# Minibinder variants against a Pasteurellaceae integron-associated effector binding protein domain

Target sequence: MALTLYPIVQQRLNNKIAHEIIPALWQNTLKQLPQDQDCYGIYFNYAGDHQADYDFAIASSAVLKTDFPTIDIEDLNVYEVFRCKTDEIYQTWQLIWKKEQQGLLKRAYSVDFEKYYPDGLVEIYIAVVPHC

Starting binder, 75 residues: DDDDEERLRRLVRRFLRFVKRAERSHGDEAERAIRRAERALEEVARAANEANIEEAFQSISALFVYLFQVLRKFQ

In silico complex, binder last:
Amino acid sequence: MALTLYPIVQQRLNNKIAHEIIPALWQNTLKQLPQDQDCYGIYFNYAGDHQADYDFAIASSAVLKTDFPTIDIEDLNVYEVFRCKTDEIYQTWQLIWKKEQQGLLKRAYSVDFEKYYPDGLVEIYIAVVPHC
Amino acid sequence: DDDDEERLRRLVRRFLRFVKRAERSHGDEAERAIRRAERALEEVARAANEANIEEAFQSISALFVYLFQVLRKFQ
């Protein structure tokens, strides 16, 4: 199953500067979005793993004109999905890191994304190395 | 380090308490809770950076989304 995402804003980052930049991107973008619309935080074009440079985008699944190329997820079946409420997302990321550290989650570092629902449900999609 | 990770978890819980208080509140009480939540989240981000817990930044980004979703409800 495929998914096409339409970036509203996109920037090259790393974790040393993300804490200043990503919040401003979210604040400005969420002001412009209807409260009943899903939105996505997307981590892609990794130079290595999560400790290296990457692109970050905030996107919609609704078709829109944008200054950025679409981000195309060709196969959602190669994702492990972690569901939580927004106030649980810190612990959910900690679980993901722990599973990776233990070898229980083999990450591809292709495109990872967070889907934010208007009701506070969050789904974290982690790209994994395909079996077989 | 385990001590740094536990301190970070405590700071996150404090942030979450203020955001939940803002959600349940109105007017001046909600504004005060929001300002406290903002300061708490800044402290979470600073603590993660000082402890070099780079993996936490996606988690911290998501906490900002939560805060901003709550702020939108007061428009």

The binder's third helix lay across a largely hydrophobic target surface that included P23, W26, I89, W93 and Y116. Its first helix met target D87 and Y90, and the loop before the third helix reached target N15 and W97.

All structures here, and all gains, losses and ties, were computed rather than measured. Each design was made from the template, the best binder so far, and compared with it. Numbered positions always refer to the binder.

## The first helix and the end of the third

The first design combined L to P at position 8, which had rested on target Y90, with R to H at position 72, which had hydrogen-bonded to the target backbone at L30, L33 and P34. Predicted binding was reduced. No reliable binding arrangement emerged, possibly because proline disrupted the first helix, though either substitution could have contributed.

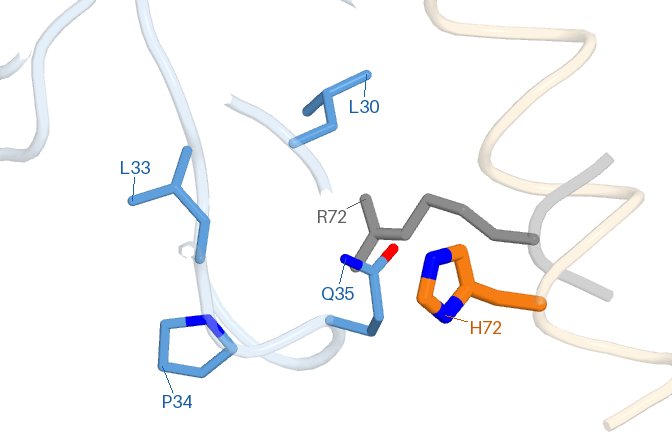
R to H at position 72, with the old side chain gray, the new one orange, and target L30, L33, P34 and Q35 blue. The close-ups each come from a single predicted structure, whose polar contacts are dashed; the text counts only contacts that most of the models share.

L to V at position 8 shortened the same side chain beside target Y90. The predicted effect was neutral. Valine only grazed the ring, suggesting that close contact here was dispensable.

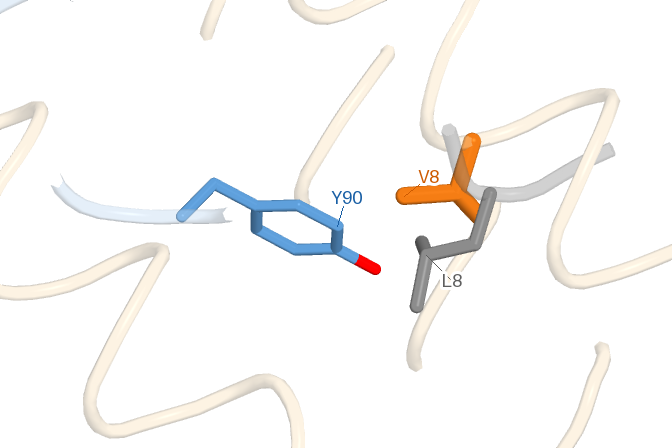
L to V at position 8, beside target Y90.

## Along the third helix

E to P at position 54, next to target N15, came with V to L at position 65, which had touched target W26 and Y116. Predicted binding was essentially unchanged. Proline kept the backbone hydrogen bond to target N15 and added Q51, while leucine also reached target L30, without evident benefit.

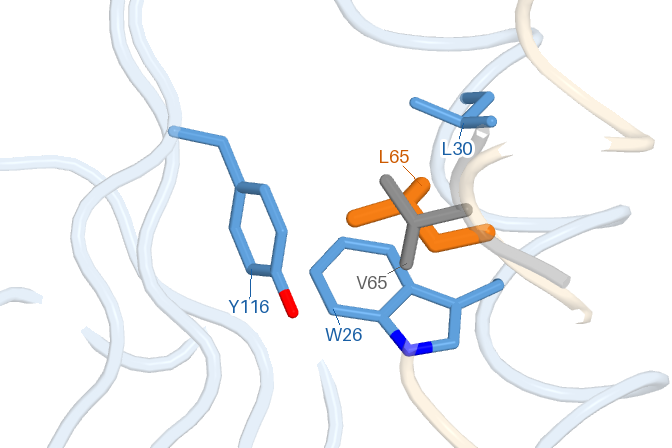
V to L at position 65, with target W26, L30 and Y116.

F to Q at position 57 replaced a ring lying against target N15 and H19, and R to L at position 72 replaced the arginine bonded to the target backbone. This design roughly matched the template in silico. Glutamine hydrogen-bonded to target H19, and leucine retained only target L30. The arginine's bonds were perhaps unimportant, or their loss was offset.

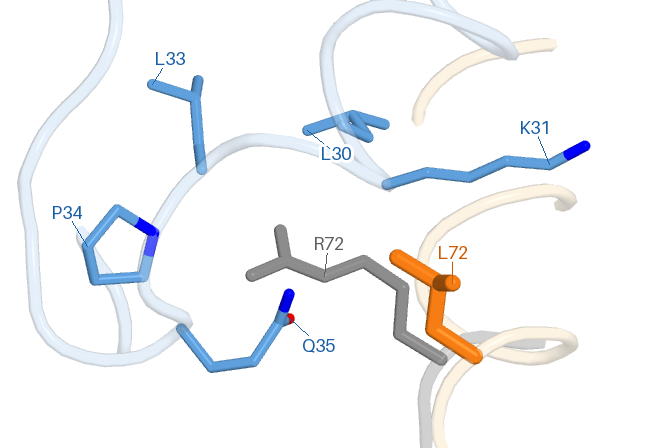
R to L at position 72, with target L30, L33, P34 and Q35.

F to T at position 57 again removed the ring by target N15 and H19, alongside L to F at position 63, which had no consistent partner. The pair was expected neither to help nor to hurt. The binder shifted, with threonine meeting target A18, H19 and I22 and phenylalanine brushing target T86 and Y90. Position 57 apparently did not require an aromatic residue.

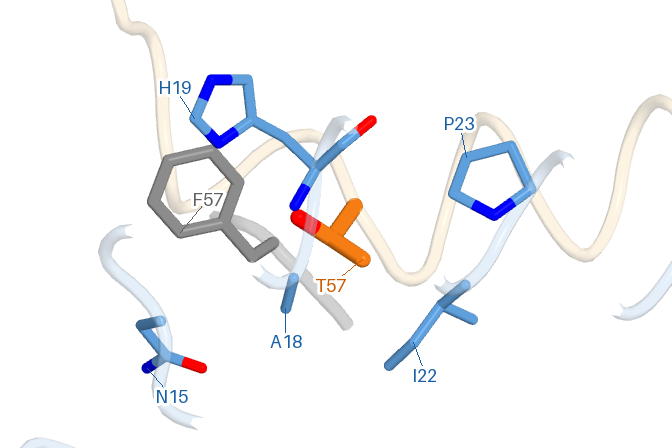
F to T at position 57, with target N15, A18, H19 and I22.

## The first helix and the loop

L to I at position 16, against target D87, was paired with E to P at position 54, against target N15. Predicted binding stayed about level. Both contacts survived and proline again reached target Q51, so the swaps seemed conservative for this interface.

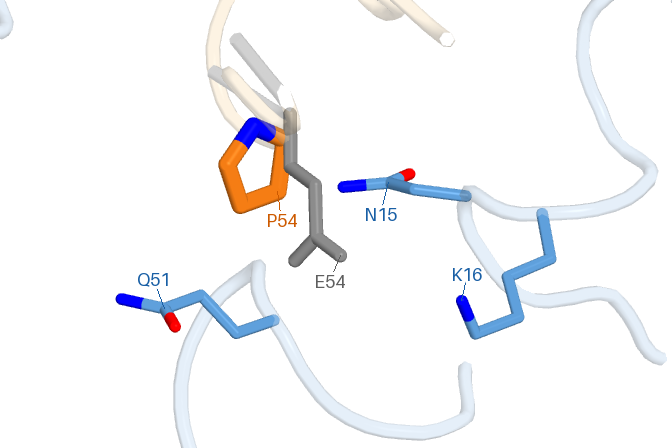
E to P at position 54, with target N15, K16 and Q51.

R to T at position 9 changed a residue in marginal contact with target Y90. The predicted effect was negligible. Threonine only skimmed target Y90 and Q94, so probably little was lost or gained.

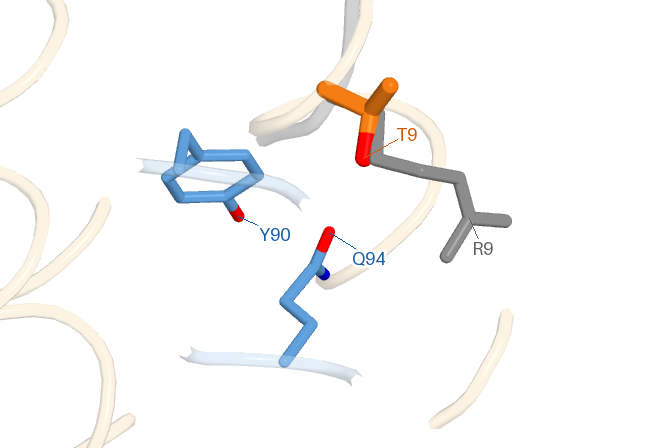
R to T at position 9, with target Y90 and Q94.

## The central face and its borders

Q to F at position 58, among target Y43, W93 and W97, accompanied F to I at position 68, which had covered target P23, W26 and Q27. The design performed like the template in silico. The new ring kept glutamine's aromatic neighbors, while isoleucine touched only target L30. A gain at one site may have masked a loss at the other.

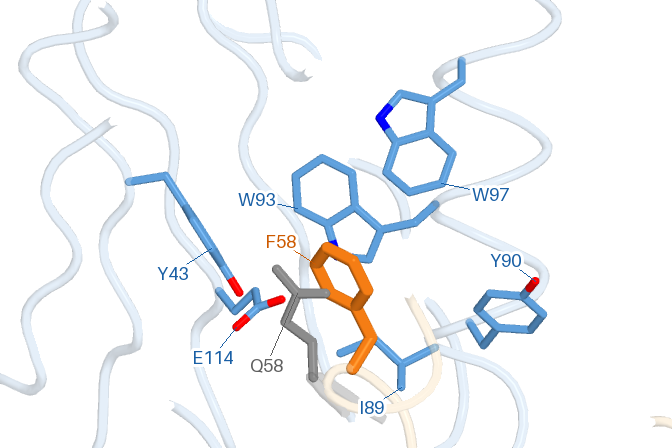
Q to F at position 58, with target Y43, W93 and W97 and the old binder overlaid on the new pose.

A to P at position 56 changed a loop residue just within reach of target Y90 and W97, and A to G at position 62 removed a methyl group from against target I89 and Y116. Predicted binding was improved, and this design became the template. Proline settled against target H50 and W97, glycine made little contact, and binder Q69 gained a hydrogen bond to target T86. A stiffer loop or more room beneath the helix could have been responsible.

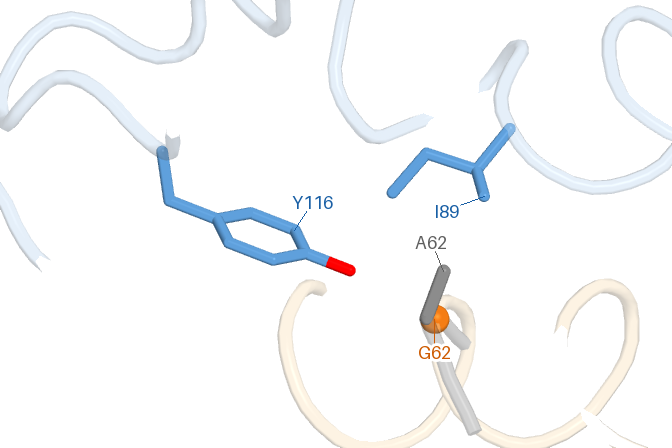
A to G at position 62, with target I89 and Y116.

G to L at position 62, close to target I89 and Y116, was combined with R to Y at position 72, then bonded to the backbone of target L33 and P34. The predicted effect was strongly negative. The binder could not be placed with confidence. Leucine may have been too bulky, although the tyrosine's part was not separated.

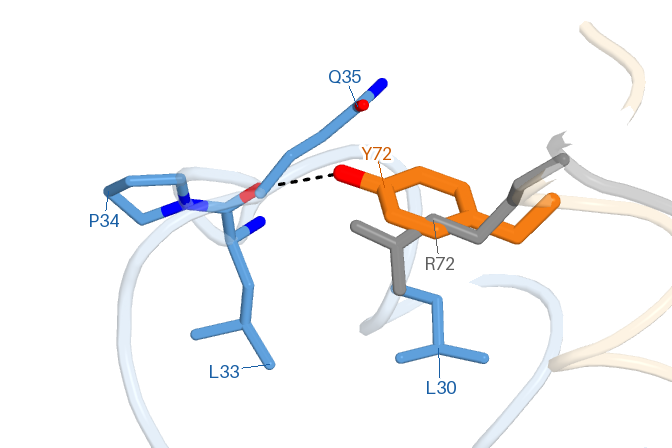
R to Y at position 72, with target L30, L33, P34 and Q35.

## The loop beside target W97

R to I at position 9, by now against target Y90, came with P to V at position 56, against target H50 and W97. The design underperformed in silico. Both new side chains lay on target Y90, and the proline's contacts were gone, though that change alone did not establish a cause.

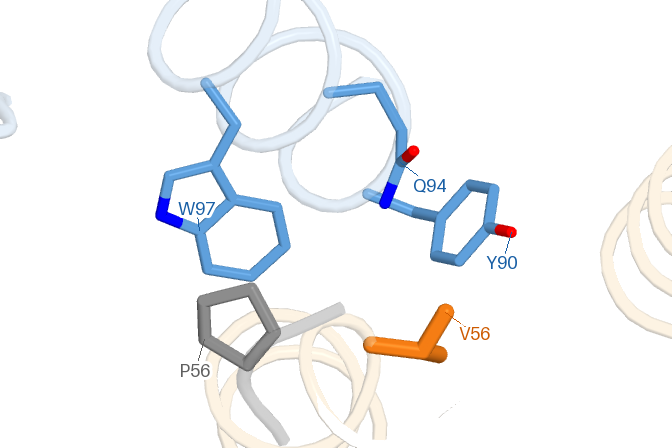
P to V at position 56, with target Y90, Q94 and W97 and the old binder overlaid on the new pose.

P to I at position 56 removed the same proline, while F to A at position 57 removed the ring from target A18, H19 and I22. Predicted binding was about unchanged. Isoleucine moved to target Y90 and alanine touched target N15, to which binder E54 regained a backbone hydrogen bond. Losing the proline thus seemed tolerable in some combinations.

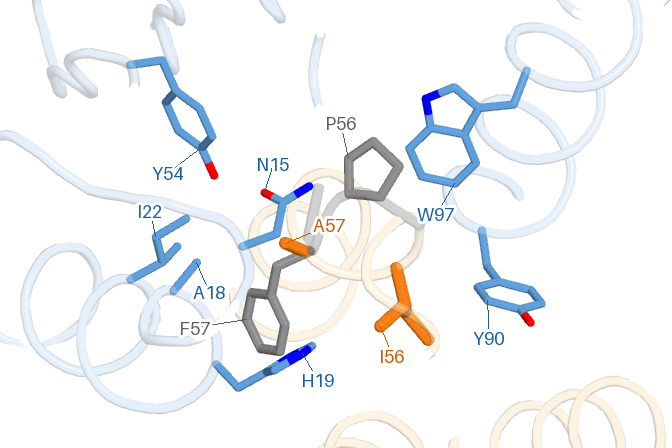
P to I at position 56 and F to A at position 57, with target N15, H19, Y90 and W97.

V to E at position 12, which had leaned on target Y90, joined P to Y at position 56, beside target H50 and W97. These substitutions were expected to hurt. There was no dependable model of the complex, but a charge in a hydrophobic contact and a large ring in the loop were both plausible causes.

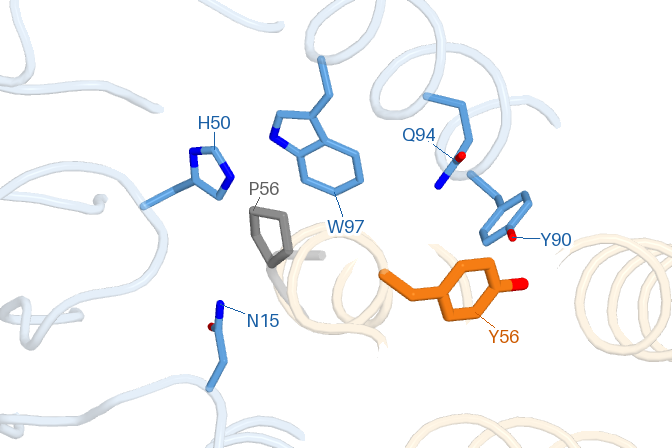
P to Y at position 56, with target H50, Y90 and W97 and the variant overlaid on the earlier pose.

## The flanks of the third helix

Q to L at position 69 replaced the glutamine hydrogen-bonded to target T86. The design outperformed the template in silico by a wide margin and took its place. Leucine spanned target L30 and T86, while binder R9 and S59 gained hydrogen bonds to target Q94. This spot apparently suited a hydrophobic side chain better than an amide.

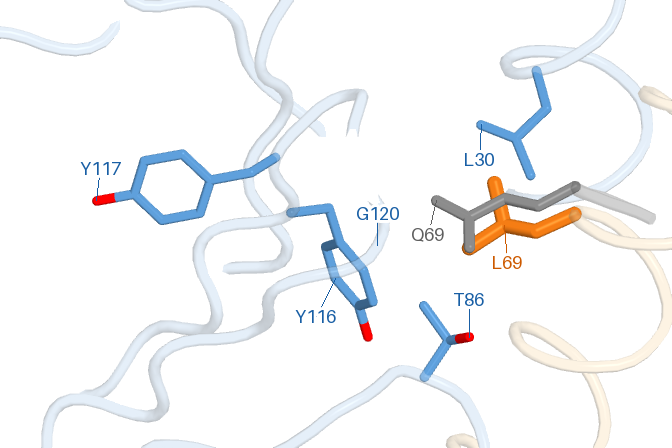
Q to L at position 69, with target L30, T86 and Y116.

K to R at position 20, the salt-bridge partner of target D87, was made with F to V at position 57, which had contacted target N15, A18, H19 and I22. The predicted effect was positive, and both were carried forward. Arginine kept the salt bridge, valine gave up only target I22, and binder S59 gained a hydrogen bond to the backbone of target Y90. The helix may have seated better, but neither substitution could be credited alone.

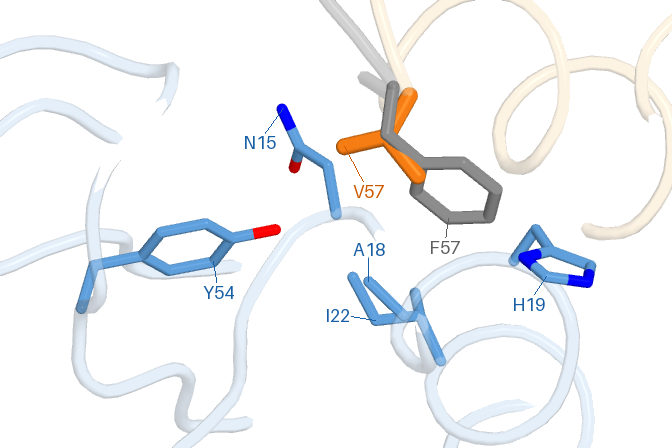
F to V at position 57, with target N15, A18, H19 and I22.

R to K at position 20, opposite target D87, was paired with S to I at position 59, which had hydrogen-bonded to target Y90 and Q94. Predicted binding was sharply reduced. The binder moved, losing the salt bridge and those hydrogen bonds, although isoleucine still touched target Y90. Since earlier templates had tolerated lysine, the bulkier, nonpolar residue at position 59 was the likelier cause.

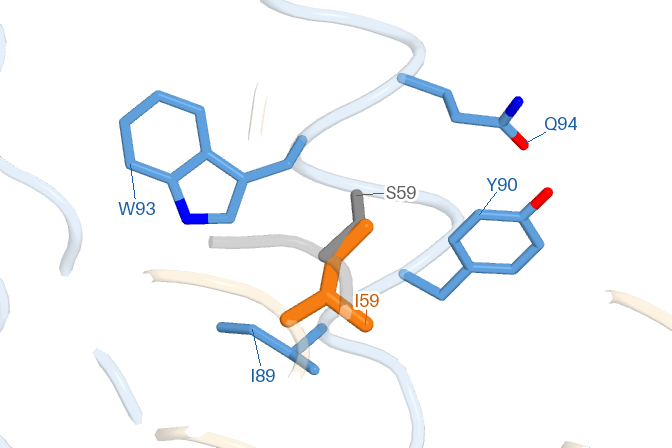
S to I at position 59, with target I89, Y90, W93 and Q94.

F to W at position 64, against target P23, came with F to R at position 68, over target P23, W26 and Q27. The design greatly underperformed in silico. Tryptophan stayed on target P23, while arginine kept only target Q27, hydrogen-bonding to it. Isoleucine at position 68 had also shed the ring's contacts in a neutral pair, so the new charge or the larger tryptophan may have mattered more than lost contact.

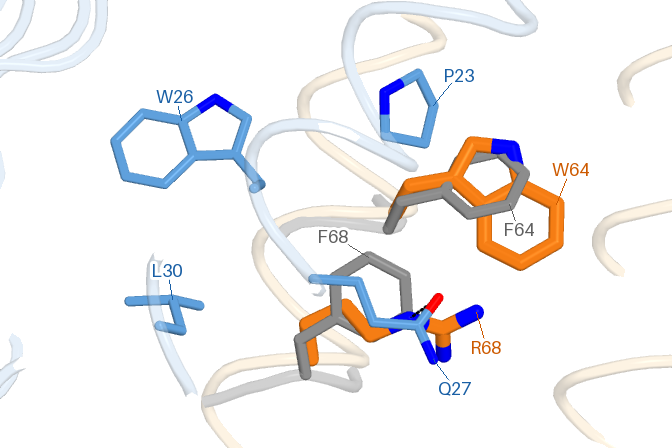
F to W at position 64 and F to R at position 68, with target P23, W26, Q27 and L30.

## The whole interface

The best design carried R20, P56, V57, G62 and L69. It far outperformed the starting binder in silico, and its interface was predicted with confidence.

Final binder: DDDDEERLRRLVRRFLRFVRRAERSHGDEAERAIRRAERALEEVARAANEANIEEPVQSISGLFVYLFLVLRKFQ

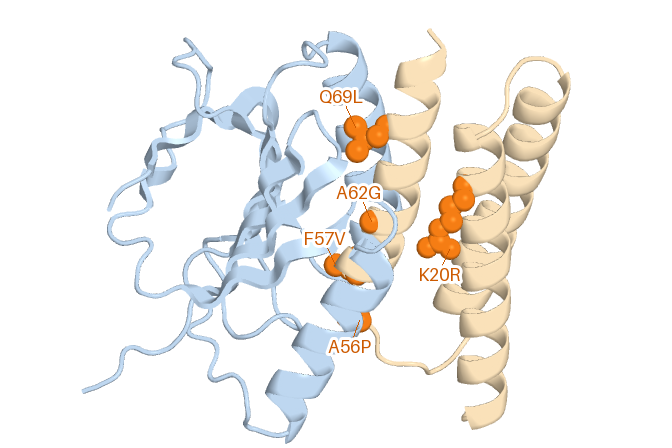
The final complex, with the target pale blue, the binder pale orange and side chains that differ from the start as orange spheres.

The predictions favored a hydrophobic face on the third helix, with binder F64, V65, F68 and L69 covering target P23, W26, L30 and Y116. Leucine at position 69 had the clearest support, as the only substitution to improve predicted binding by itself. Polar contacts bordered this face: binder S59 and R9 bonded to target Q94, and a basic residue at position 20 paired with target D87.

Evidence from paired substitutions favored small residues at positions 59 and 62, and proline at position 56, though it was not indispensable. Position 57 accepted varied side chains. The changes to avoid, each seen only in a pair, were bulk at positions 59, 62 and perhaps 64, charge at positions 12 and 68, aromatic rings at positions 56 and 72, and proline within the first helix.